Client: My target is a DUF5666 domain-containing protein: MKLRRSVVASLLTLMVLLPMSSQVGFAHHSRAHYGTEESTTKGVVVEYKWRNPHVYVVWAVKDETGKATQWVGEMASLTSMIADGMRKDSLKMGDEITVIAFPSKNAGSSEALIKKITKADGTVVVDNSRVPNIRQP

My starting binder is this nanobody: DVQLQASGGGSVQAGGSLRLSCVASQNIDRFLAMGWYRQVPGSQRERVALIAFDKSGYAGSVEGRFTISRDNAKNSIYLQMNNLKPEDSAVYYCRALADRTYWGQGTQVTVSS

Predicted complex (target, then binder):
């Protein structure tokens, strides 16, 4: 079953973020379960969580059957995201976006590590392709 | 093709209430989001409320007074508008976001002081 909006509250990756925020230098804990293959999705922002220890973006996409599903995208701390040019008002519910991310390797998961977000008008909200710091502040 | 039919507009005195309805021609669980926008003559349409999955978002000017809801069985969304003010007067449009944006016909809301 894909993540649903009600599961987003439980899927604030609470278990993954809280108990497993301890990370070793090779990878942020959350990165251990993310794959290395990029996924590009086009969709709409459902929720933009501007807080420590991680910024999160939840966005809706269509699956292969045309049904709406949502993804939960992990980003770095507020300090890191500010350094990358994001602000509290960079996104809002209803924004149409394209997201490049690394999905979780866990089967059935709709969690991903966000690499890049672009709005429909071409505005680049964030591009972490050059940023090791989203893993290591 | 998606068609959206909005209804429930009307005239009320300030402090009154109205409930807007929007019925879609397809199962709304296929839409990424749905919502209500409003427009006064000479202005751009502005977002009033959006609903996606179990999340709702509101314009600051209506938060606490308006409530968006969804009934998948009826392929409908609703906007409960309480404590209406003259500045809420506008044409209200239903929107559905899918592969592209679909708009319904407007329904007029007029609030007299």

Where do they meet?

Consultant: Mostly on the target's strands. All structures and outcomes here are computed, with nothing measured in a lab. Numbering runs sequentially along each chain, not by an antibody scheme.

In the binder's CDR1, Leu32 nestles among target Val44, Ala60, Val61, Lys62 and Ala68. In CDR2, Leu50 meets target Met93, Ala52 meets target Val46, Phe53 lies across target Ala60, Ala68, Thr69 and Gln70, and Lys55 forms a salt bridge with target Glu47. In CDR3, Arg95 pairs with target Glu96, and Leu97 rests on target Val44 and Glu96. Each step is compared with the baseline, the best design so far.

Client: Should Ser56Pro be avoided?

Consultant: Yes, predicted binding drops, so the baseline stays. Serine and proline at this CDR2 position both only graze target Met93. Binder Arg47 and Arg95 even add contacts, so the interface doesn't explain the loss. Proline may restrict the backbone unfavorably.

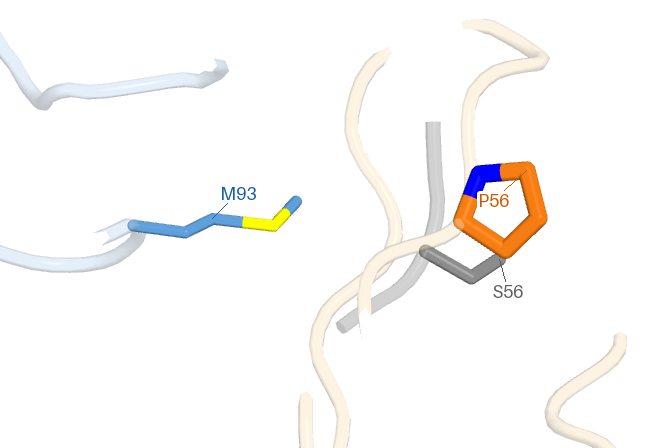
Ser56Pro beside target Met93, with the old side chain gray, the new one orange and the target blue. Dashes in these pictures mark polar contacts in a single prediction; the text counts only contacts that most of the models share.

Client: Any binding benefit from Leu32Arg?

Consultant: None. It's a large predicted liability, and leucine stays. Leucine fills the mostly nonpolar patch around target Val44, Ala60 and Val61, whereas with arginine the binder can't be placed reliably. A long, charged side chain probably fits poorly there, especially beside target Lys62.

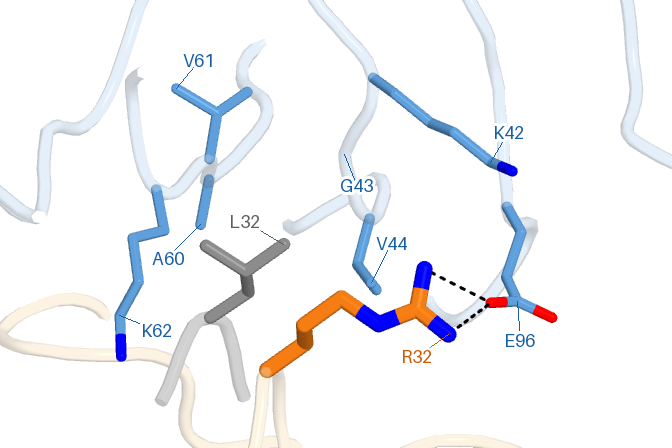
Leu32Arg with target Val44, Ala60, Val61 and Lys62.

Client: What's Asp54Trp likely to do to binding?

Consultant: Likely enhance it, so it joins the baseline. Aspartate at this CDR2 position has no lasting partner, while tryptophan lies against target Gln70. Binder Asp29 also gains a salt bridge with target Lys67, and binder Lys55 reaches target Met93. Any of these could contribute, as could simply removing aspartate.

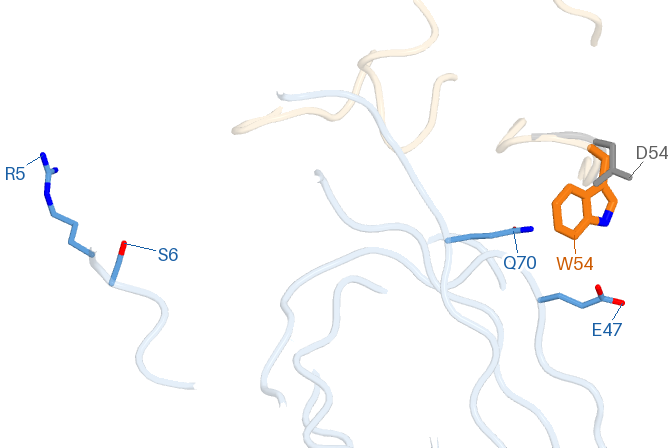
Asp54Trp with target Arg5, Ser6, Glu47 and Gln70.

Client: How would binding shift if the binder took on Gly57Ser?

Consultant: It would probably strengthen, and the mutation is carried forward. Glycine in this part of CDR2 hardly reaches target Met93, but serine sits against it. A small side chain seems to close a gap.

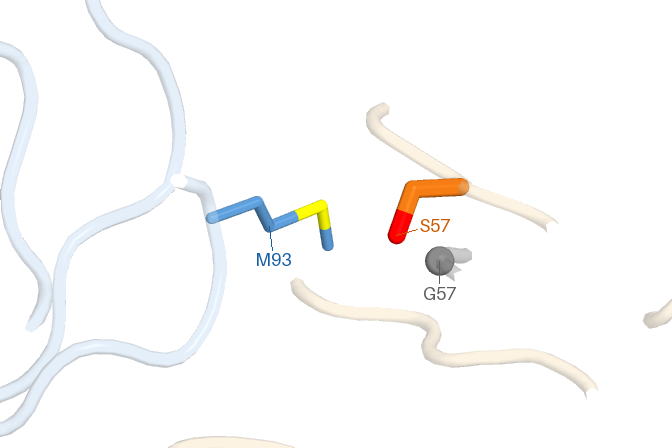
Gly57Ser beside target Met93.

Client: Is Ser57Phe likely to hurt the interaction?

Consultant: Yes, it likely hurts badly, so serine stays. In place of serine's contact with target Met93, there is no dependable bound arrangement. I infer that the space accommodates a small side chain but not an aromatic ring.

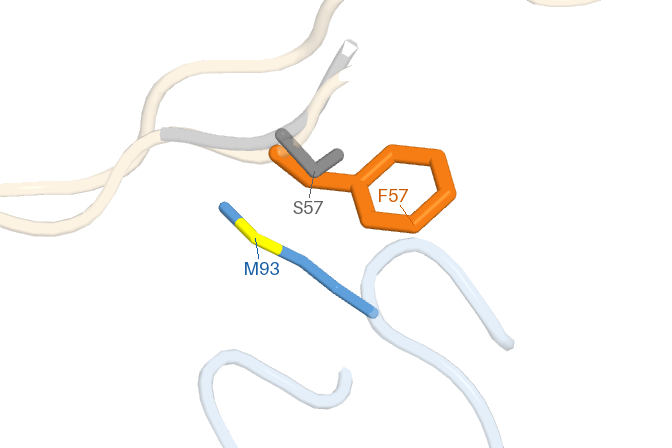
Ser57Phe beside target Met93.

Client: Should Leu50Trp be avoided?

Consultant: Yes, predicted binding drops sharply, and the baseline keeps leucine. Binder Leu50 leans on target Met93, a natural pairing of nonpolar side chains. With tryptophan the binder's position becomes uncertain, perhaps because the double ring crowds that methionine.

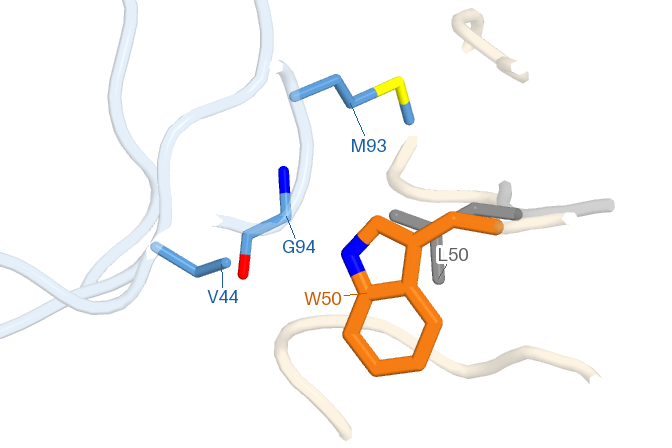
Leu50Trp with target Val44, Met93 and Gly94.

Client: Any binding benefit from Phe53Thr?

Consultant: None. It's predicted to be a major liability and is dropped. Phenylalanine spans target Val46, Ala60, Ala68, Thr69 and Gln70, while threonine only brushes Ala68. Target Ala68 also loses its packing with binder Leu32 and the backbone hydrogen bond it makes with binder Asp29 in the baseline. New polar contacts appear around target Gly94 to Glu96, but apparently can't replace the ring's broad coverage.

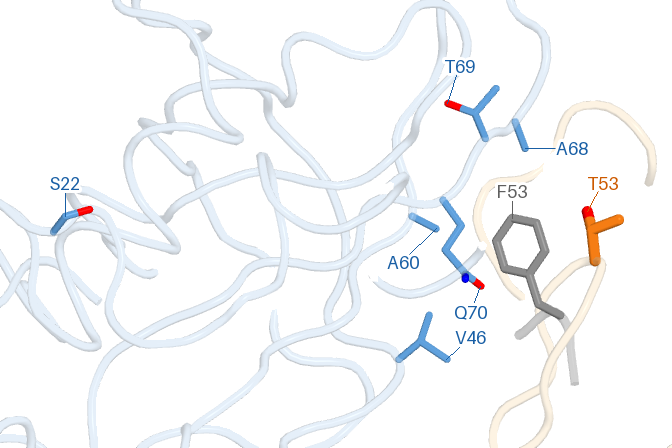
Phe53Thr with target Val46, Ala60, Ala68, Thr69 and Gln70.

Client: What's Ser56Arg likely to do to binding?

Consultant: Likely nothing, so serine remains. Either residue merely skims target Met93. Since a large, charged side chain is tolerated, the earlier loss with proline looks more like a backbone effect than a need for serine.

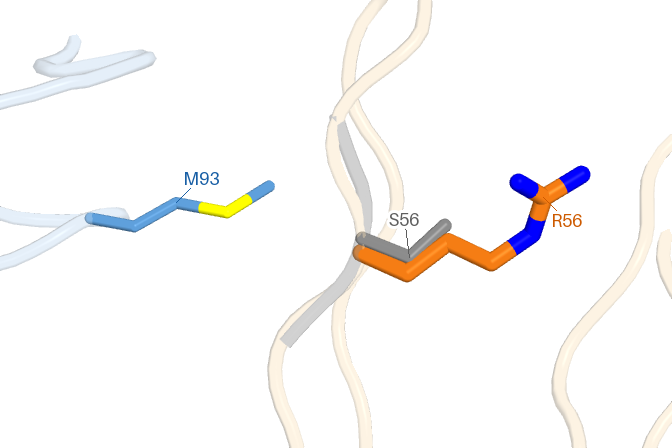
Ser56Arg beside target Met93.

Client: How would binding shift with Arg30Gln?

Consultant: It would probably not shift, and the baseline is unchanged. This CDR1 arginine donates a hydrogen bond to the backbone of target Thr65, while glutamine makes only glancing contact with target Lys62 and Gly66 to Ala68. That bond seems dispensable.

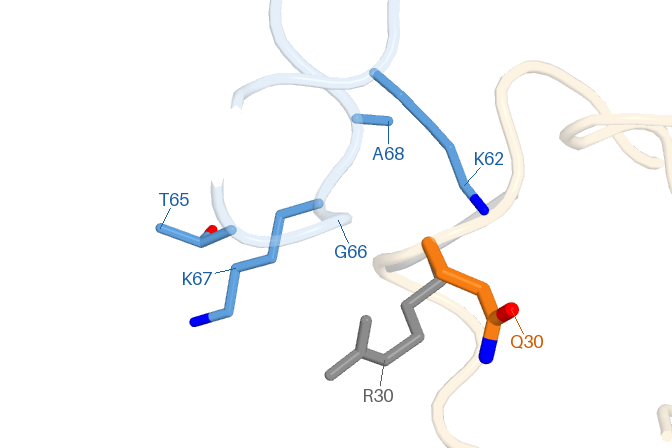
Arg30Gln with target Lys62, Thr65, Gly66, Lys67 and Ala68.

Client: Could you tell me whether Trp54Glu is likely to hurt the interaction?

Consultant: It's actually predicted to help, and glutamate enters the baseline. Tryptophan by now rests on target Ser22, whereas glutamate holds no consistent contact, so the contacts don't account for the gain. Nor does charge alone, since aspartate fares worse than tryptophan in the earlier step.

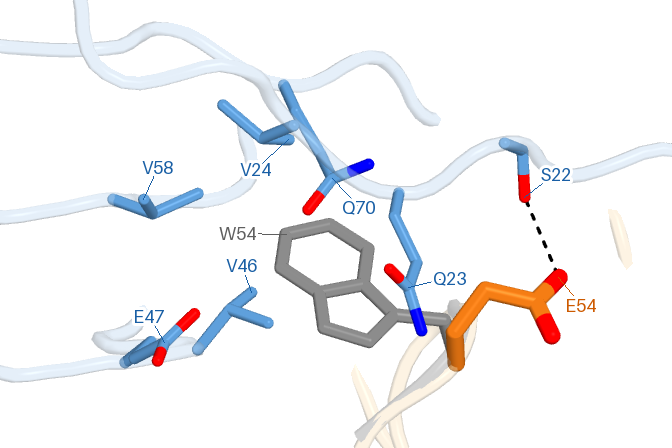
Trp54Glu with target Ser22, Val46, Glu47 and Gln70.

Client: Should Phe53Asn be avoided?

Consultant: Yes, modelled binding drops, so phenylalanine stays. Asparagine still touches target Ala68, but trades the ring's wider packing for hydrogen bonds to the backbone of target Val61 and Thr69. The binder shifts, gaining hydrogen bonds to target Lys62 while its Asp29 and Leu32 leave target Ala68 and its Leu50 leaves target Met93. As with threonine, a small polar residue seems a poor substitute for a flat, nonpolar face.

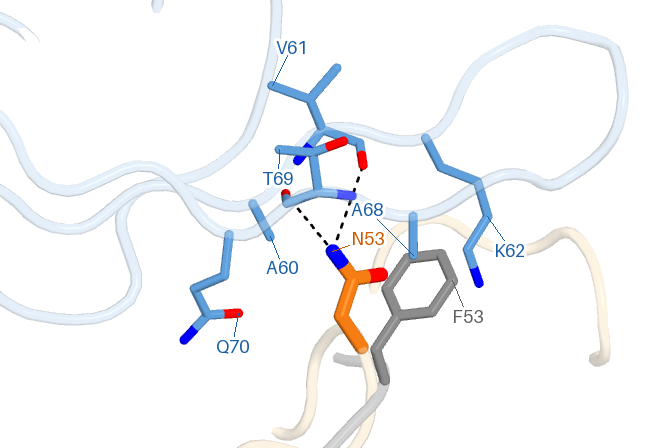
Phe53Asn, with the old binder laid onto the new pose, near target Ala60, Val61, Ala68, Thr69 and Gln70.

Client: Any binding benefit from Asp29Trp?

Consultant: None. It's a predicted liability and isn't kept. Both residues form the same backbone-to-backbone hydrogen bond from CDR1 to target Ala68, and tryptophan adds packing against target Lys67. That leaves the loss unexplained, though an acidic side chain may better suit the neighborhood of that lysine.

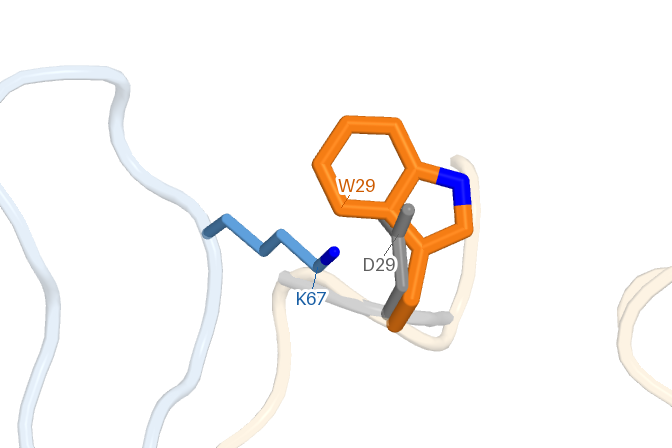
Asp29Trp beside target Lys67.

Client: What's Leu32Ile likely to do to binding?

Consultant: Likely diminish it greatly, so leucine remains. Isoleucine retains target Ala60, Val61 and Lys62 but loses Gly43, Val44 and Ala68. Binder Asp29 also loses its bond to target Ala68, although new hydrogen bonds form to target Gly94 and Glu96. Isoleucine is leucine's size but branches nearer the backbone, which suggests that this patch needs the shape as well as the hydrophobicity.

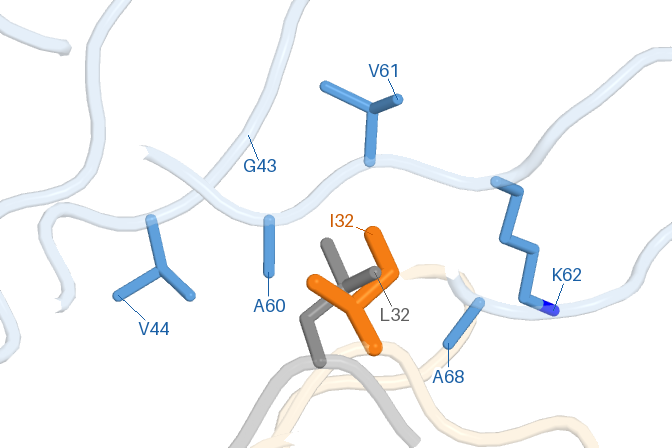
Leu32Ile with target Gly43, Val44, Ala60, Val61, Lys62 and Ala68.

Client: How would binding shift if the binder took on Ile51Met?

Consultant: It would likely weaken a great deal, and isoleucine stays. Both residues make only marginal contact with target Met93, so the interface offers no explanation. This position usually faces a nanobody's core, and methionine might alter how CDR2 is supported.

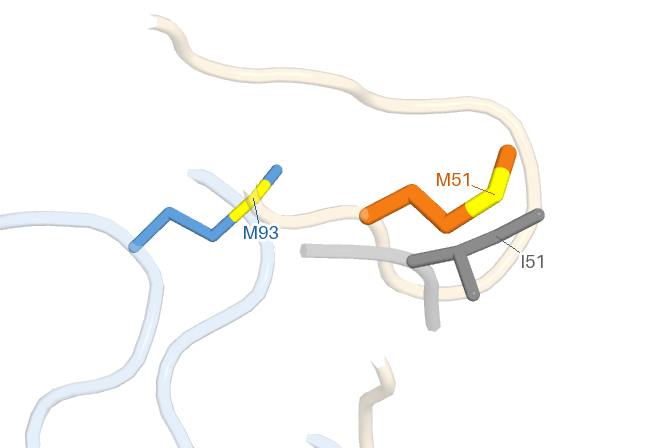
Ile51Met beside target Met93.

Client: Is Glu54Tyr likely to hurt the interaction?

Consultant: No, it probably stays the same, so the baseline keeps glutamate. Where glutamate has no regular partner, tyrosine lies against target Val24, Val46, Glu47 and Gln70 and hydrogen-bonds to that Glu47. However, binder Ala52 loses target Val46, and binder Lys55 loses its salt bridge. The gains and losses may cancel.

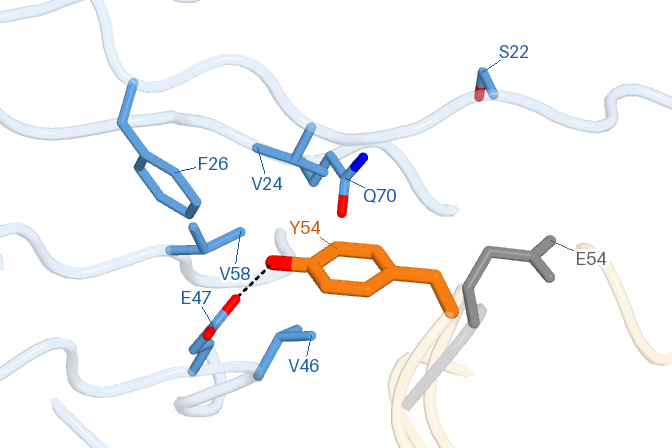
Glu54Tyr with target Val24, Val46, Glu47 and Gln70.

Client: Should Ala52Trp be avoided?

Consultant: Yes, expected binding falls steeply, so alanine stays. Tryptophan keeps alanine's contact with target Val46 and adds a hydrogen bond to target Gln70, but the binder moves. Despite new contacts around target Met93 to Glu96, binder Asp29 and Leu32 part from target Ala68, and binder Leu50 from target Met93. The bulk probably levers the binder out of place.

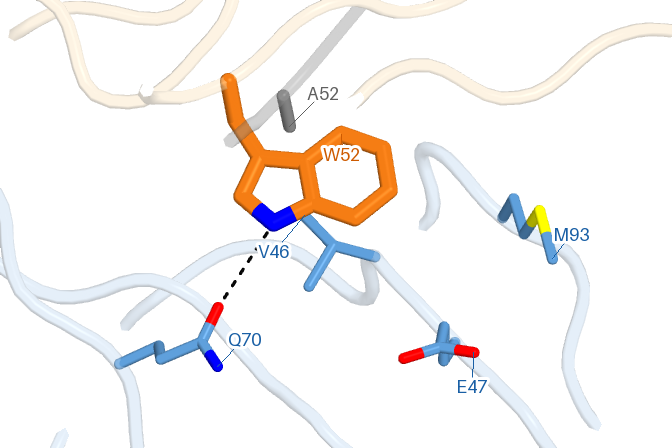
Ala52Trp with target Val46, Glu47, Gln70 and Met93.

Client: Any binding benefit from Asp29Glu + Ala33Ile?

Consultant: Yes, a predicted benefit, and both CDR1 mutations are kept. Glutamate preserves the negative charge and the backbone bond to target Ala68. Alanine scarcely reaches target Val44, while isoleucine settles against both Val44 and Met93, though binder Lys55 loses that methionine. Added nonpolar packing is a plausible cause, but the mutations arrive together, so neither can take the credit.

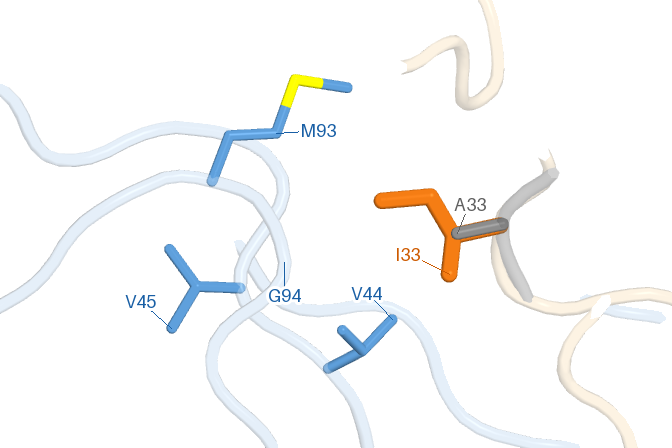
Ala33Ile with target Val44, Val45, Met93 and Gly94.

Client: Which design is best overall?

Consultant: The one carrying Asp29Glu + Ala33Ile + Asp54Glu + Gly57Ser relative to the start. It's predicted to bind far better, with a confidently modelled interface in which binder Glu54 now hydrogen-bonds to target Ser22. Its sequence is: DVQLQASGGGSVQAGGSLRLSCVASQNIERFLIMGWYRQVPGSQRERVALIAFEKSSYAGSVEGRFTISRDNAKNSIYLQMNNLKPEDSAVYYCRALADRTYWGQGTQVTVSS

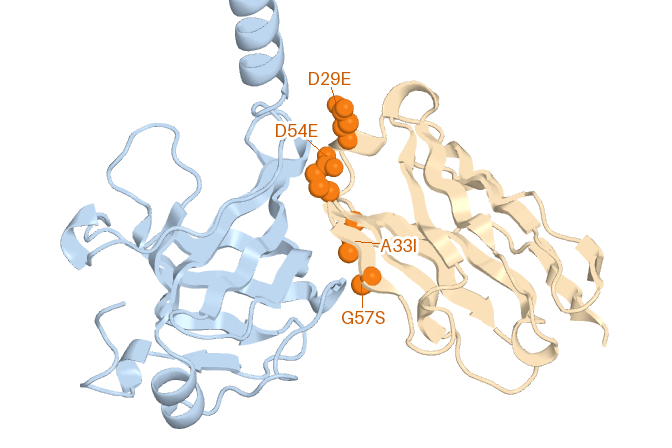
The whole final complex, with the target pale blue, the binder pale orange and the side chains that differ from the start as orange spheres.

Client: So what does this target want from a binder?

Consultant: The predictions favor closely fitted nonpolar packing. That means binder Leu32 in the patch around target Val44, Ala60 and Ala68, and the Phe53 ring stretching from target Val46 to Gln70, with a small alanine at binder position 52. Around target Met93, they favor binder Leu50 and a small serine at 57, with Ile51 retained despite its slight contact. Binder Ile33 joins that cluster, though it is only assessed together with Glu29.

The favored design also keeps an acidic residue at 29, backbone-bonded to target Ala68. Its salt bridges, from binder Lys55 to target Glu47 and binder Arg95 to target Glu96, are never tested directly. Binder position 54 does about equally well with glutamate or tyrosine, 30 accepts glutamine, and 56 accepts arginine.

On the binder, the predictions argue against large aromatics at 29, 50, 52 and 57, arginine or even isoleucine at 32, small polar residues at 53, methionine at 51 and proline at 56. They favor preserving the fit of Leu32 and Phe53 over gaining polar contacts at its expense.